# A minibinder against a Schlafen AlbA-2 domain-containing protein

The target, a Schlafen AlbA-2 domain-containing protein from Cytophagales, is represented by this sequence: MISIKKDKDYVKELLKSEEGLHLDFKQSITNQFKISKPMAAFANTSGGRLIIGVSDKKKVVGIDYEEEMFMIEEANRKYITPPIRLNFEVYEIEYIEDDQLNDPLFILIVNIPESSSKPHMIIGDKNHNTLYYRIGDKSLPSNRPDSHGLTPPQRNS

The starting binder has 93 residues: HLSPEEEEEAQLIFHELFQLLRKRLNGENVTPQILRDRFSIEVIEAALAYFEEALAEVEAELAEAEEKKAGTIEAIEQLRSFISFLREVLASQ

Binder helix 1 lies across a mixed surface, where target M121, L131, Y133 and I135 offer nonpolar packing and backbone groups offer hydrogen bonds. Helix 3 presents glutamates to target K138 and R144. All structures and binding outcomes here are computed predictions, not measurements.

Each design is made from, and compared with, the best so far, called the parent sequence. Substitutions are always in the binder.

## L2T+F14Y+H15M

L2 has no steady contact, F14 rests against target Y133 and S142, and H15 touches target K118 and P119 while hydrogen-bonding to Y133. The combination is predicted to be harmful. No reliable pose emerges, so disruption of the aromatic packing is only a possible explanation.

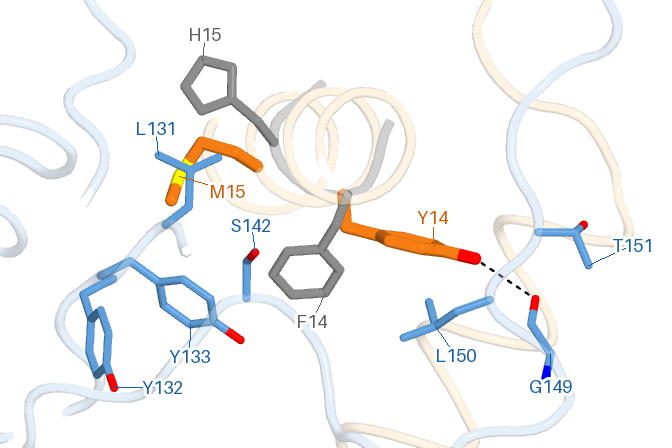
H15M and F14Y near target L131, Y133 and S142, with old side chains gray, new ones orange and target residues blue. Throughout, dashed lines are the polar contacts of just the one model drawn; the discussion ignores those that don't recur across predictions.

## P4L+E7D+R22M

P4 and E7 contact target H128. R22 hydrogen-bonds to target T45 and S46 and pairs with E114, but lies near positively charged K118. The result is a predicted gain, and this becomes the parent sequence.

In a shifted pose, L4 still meets target H128, D7 grazes N129 and N143, and M22 rests on T45. Binder Q19 gains a hydrogen bond to target K118. Relief of charge repulsion may offset the salt bridges lost by binder E9, R22 and E53, though no substitution is isolated.

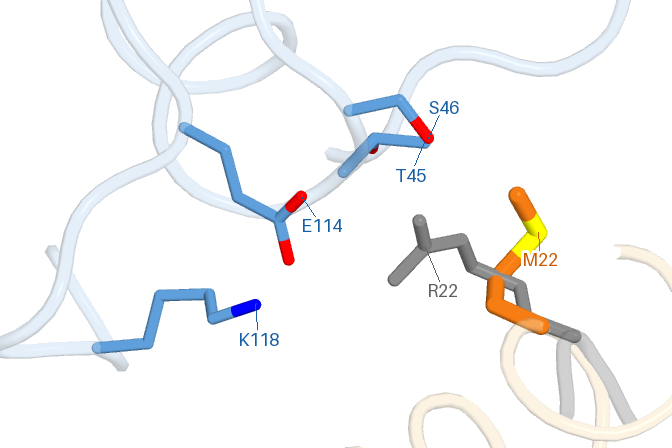
R22M beside target T45, S46, E114 and K118.

## L12F+H15R+Y50F

L12 touches target M121, H15 sits against K118, P119 and Y133, and Y50 hydrogen-bonds to the target backbone at P141. Together the substitutions are predicted to be severely damaging, and the binder cannot be placed reliably. Added bulk, a positive charge beside K118 and the missing tyrosine hydroxyl could each contribute.

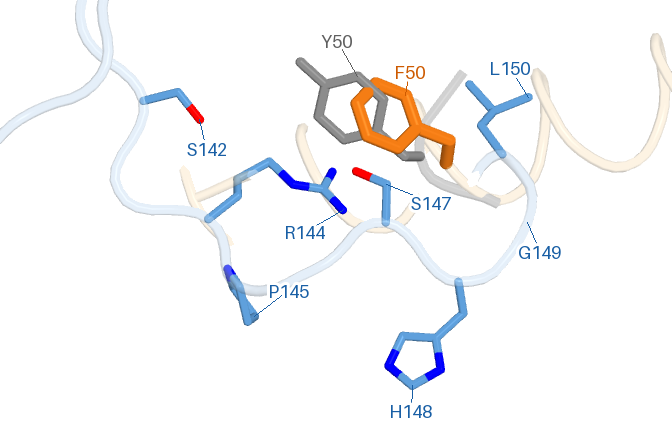
Y50F near target S142, R144 and G149.

## V58T

In helix 3, V58 leans on target K138. Threonine, similar in shape but more polar, is predicted to be harmless. That contact fades while a shifted pose adds others at target P152, P153 and R155, perhaps compensating. The parent sequence stays.

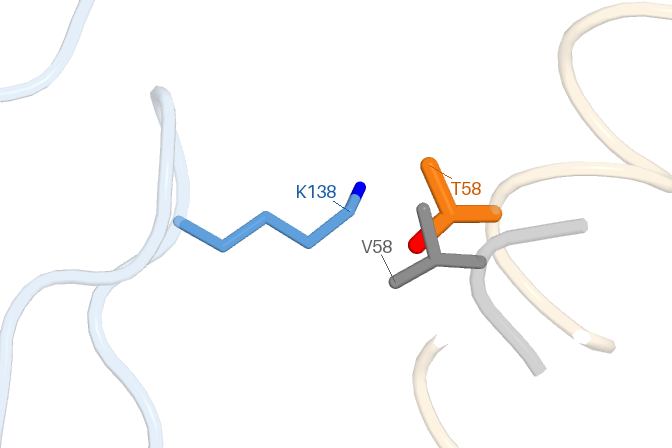
V58T beside target K138.

## L17M+S40Q

Neither L17 in helix 1 nor S40 in a loop steadily touches the target. The pair is predicted to be helpful and is carried forward. M17 remains out of contact, but Q40 reaches target P152, and helix 1 gains contacts with target L150 and T151. Engaging this stretch may explain the benefit.

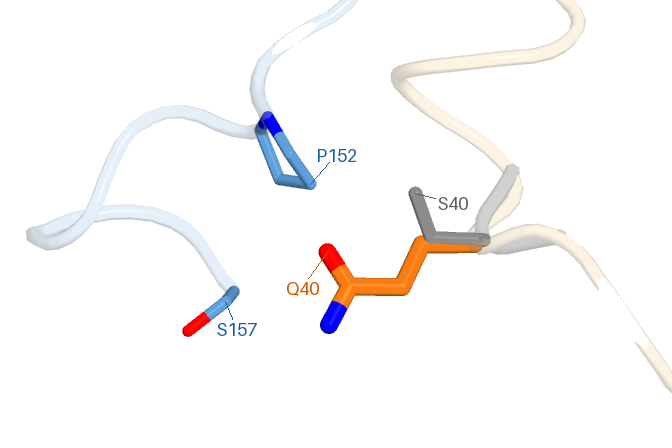
S40Q near target P152 and S157, with the old binder laid onto the new pose.

## K68P

K68 occupies a loop and has no stable target partner. Proline brings a large predicted gain and joins the parent sequence.

P68 makes no steady contact either, but the pose shifts. In helix 4, A70 meets target E18 and G71 forms a backbone hydrogen bond with target D137. Binder F18 gains packing against target I135, while some contacts at L150 and T151 disappear. Proline restricts backbone rotation, so it may hold the loop in a shape that presents helix 4 to the target.

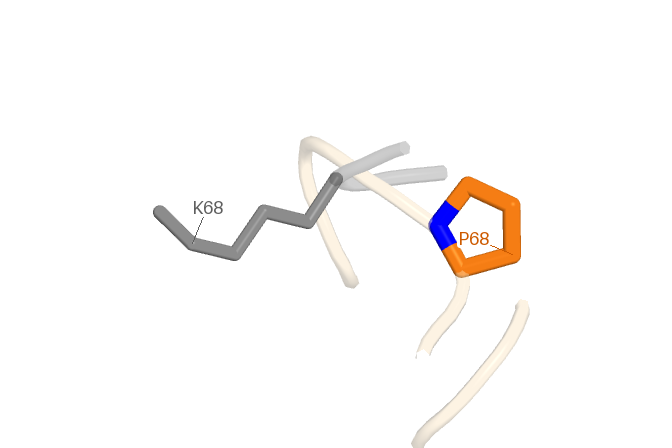
K68P, with the old binder laid onto the new pose and no target residue close enough to draw.

## E8T

E8 in helix 1 lies against target M121. Threonine is predicted to be tolerated, but is not retained. It keeps the contact, suggesting that this packing needs no negative charge.

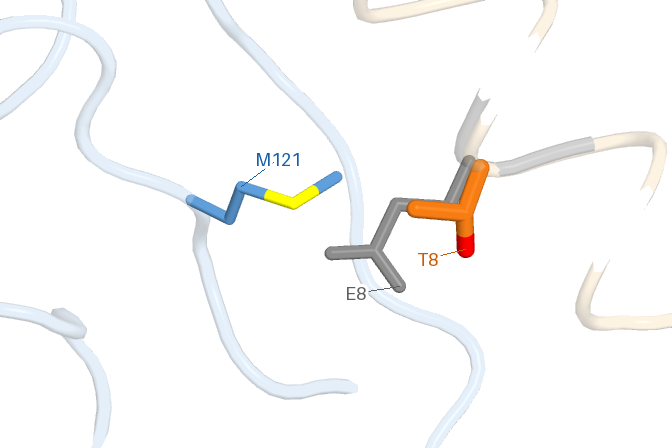
E8T beside target M121.

## L4P

L4 touches target H128, and this substitution restores the starting proline. The reversal is predicted to be neutral, so leucine stays. Proline also meets H128, which suggests that the earlier gain owes more to E7D, R22M or both.

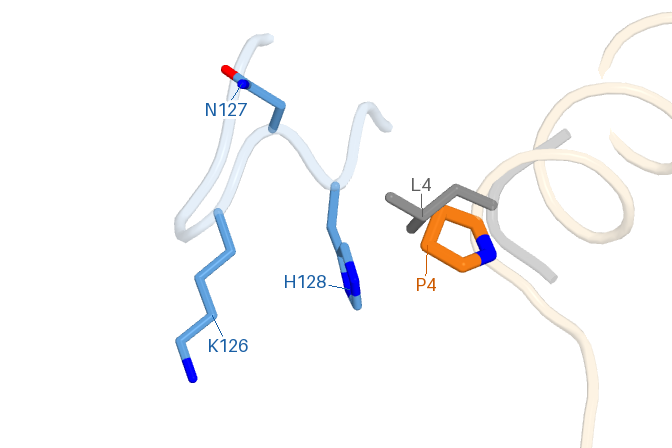
L4P near target K126, N127 and H128.

## A46R+E74M

A46 in helix 3 lacks a steady partner, while E74 in helix 4 hydrogen-bonds to the target's L21 backbone and touches G136. There is no clear predicted gain or loss, and neither is kept. R46 reaches target G149 and P152, and M74 retains only the G136 contact. New packing may balance the lost bond.

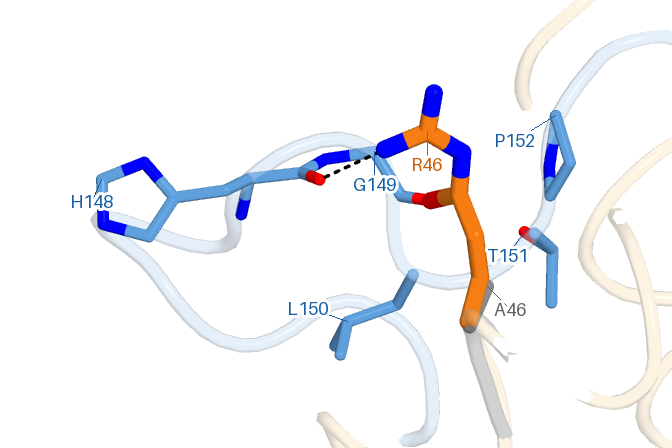
A46R alongside target H148 through P152.

## L2E+A10V+A54K

L2 contacts target P152, A10 contacts T151, and A54 only brushes L140. The set is predicted to be harmless, leaving the parent sequence unchanged. V10 now meets target P152, whereas E2 and K54 find no lasting partners, their charges presumably remaining in water.

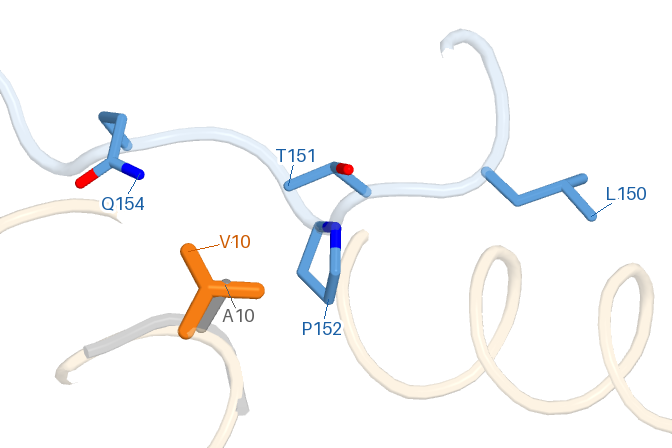
A10V near target L150, T151, P152 and Q154.

## Q11T+M22V+E53Q

Q11 hydrogen-bonds to target S142 and the backbone of N129 and L131. M22 rests on target T45, and E53 forms a salt bridge with R144. This design is predicted to be damaging and is dropped.

T11 touches target L131 without those hydrogen bonds, and V22 and Q53 make only glancing contacts. Shorter, β-branched side chains probably lack the necessary reach, and neutral glutamine cannot form a salt bridge. The individual costs remain unresolved.

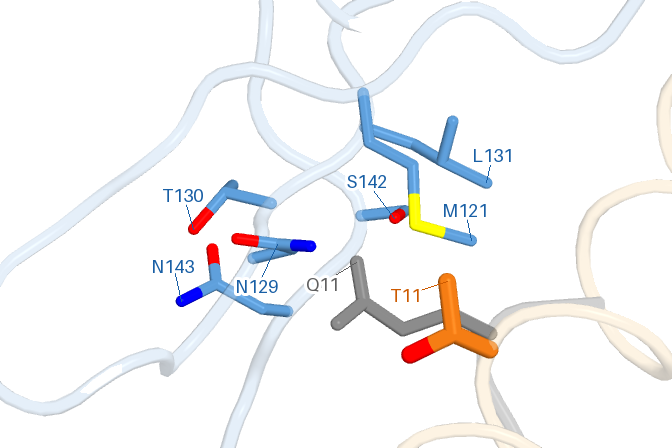
Q11T among target M121, N129, L131, S142 and N143.

## F14Y+V43L

F14 nestles against target Y133 and S142, while V43 in helix 3 has no regular contact. A predicted loss follows, and the parent sequence stands. Y14 meets target N143 instead, L43 reaches P153, and binder E57 loses its salt bridge to R144. Both designs containing F14Y fare poorly, hinting that the hydroxyl fits badly, although neither tests it alone.

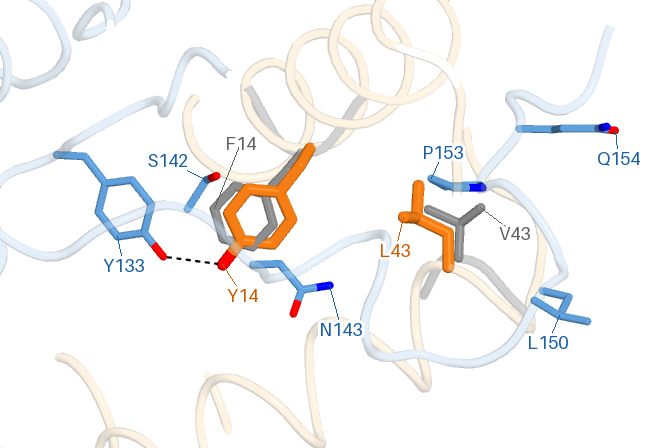
F14Y and V43L near target Y133, S142, N143 and P153.

## L2E

L2, which touches target P152, now changes alone. Glutamate is predicted to be tolerated and is not adopted. The contact vanishes, so this packing near the binder's terminus probably contributes little.

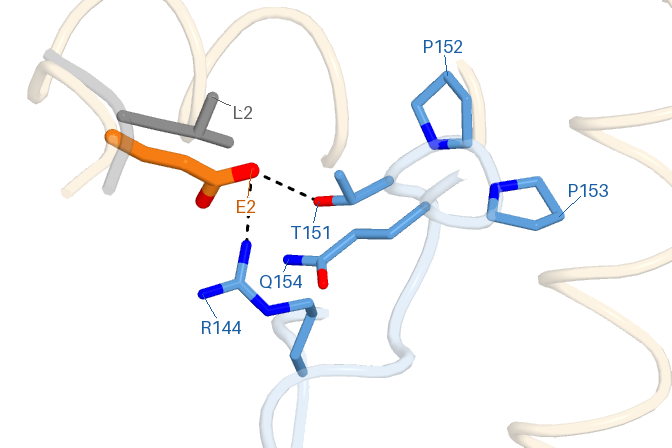
L2E near target R144 and T151 through Q154.

## S3R+E57M

S3 has no steady partner, and E57 pairs with target R144. The predicted effect is negligible, and the parent sequence remains. R3 stays free, while M57 lies against target P145 and D146, possibly making up for the salt bridge with packing.

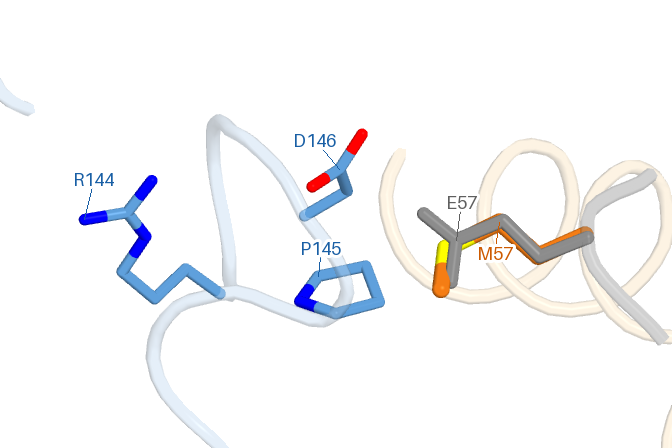
E57M beside target R144, P145 and D146.

## L2E+H15F+A46D

L2 touches target P152, H15 lies on K118 and P119, and A46 has no stable contact. These substitutions are predicted to be harmless overall and are not carried forward.

E2 loses its contact and D46 skims target T151. F15 keeps histidine's partners and adds target N44 and L131, and binder Y50 engages Y133. However, binder Q19 loses its hydrogen bonds and M22 leaves target T45, so the changes may cancel. Given the designs with methionine and arginine, position 15 may prefer a ring.

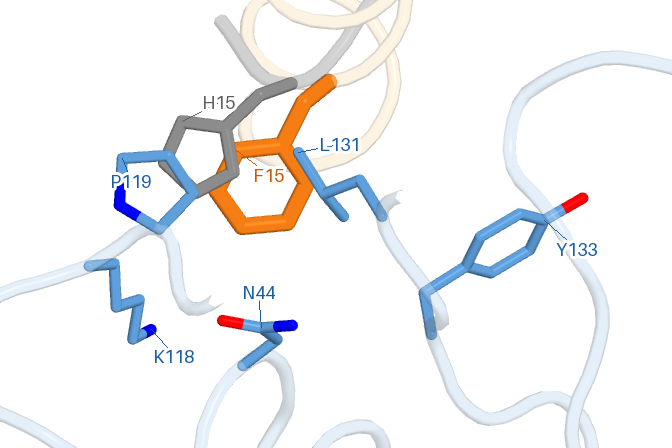
H15F among target N44, K118, P119, L131 and Y133.

## The resulting binder

The best design carries P4L+E7D+L17M+R22M+S40Q+K68P, with a confidently modelled interface and a large predicted gain over the start.

Its sequence is: HLSLEEDEEAQLIFHEMFQLLMKRLNGENVTPQILRDRFQIEVIEAALAYFEEALAEVEAELAEAEEPKAGTIEAIEQLRSFISFLREVLASQ

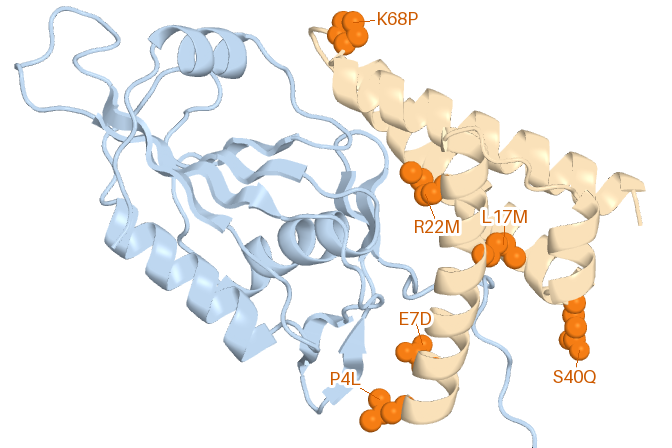
The whole complex, with the target pale blue, the binder pale orange and side chains that differ from the start as orange spheres.

## What this target wants

The predictions favor a helix 1 that combines polar reach with aromatic packing. Glutamines at 11 and 19 bond to the target backbone, phenylalanines at 14 and 18 meet target Y133, a ring at 15 lies against K118 and P119, and methionine at 22 covers T45. Helix 3 supplies Y50 for the target's P141 backbone and glutamates for R144 and K138, although E57 appears replaceable.

The clearest single preference is proline at 68, which probably helps seat helix 4 against target I135, G136 and D137. Binder positions 2, 4, 8, 46 and 58 accept the alternatives tried. The predictions disfavor combinations that shorten residues 11 and 22 while neutralizing 53, put tyrosine at 14, or join arginine at 15 with phenylalanines at 12 and 50.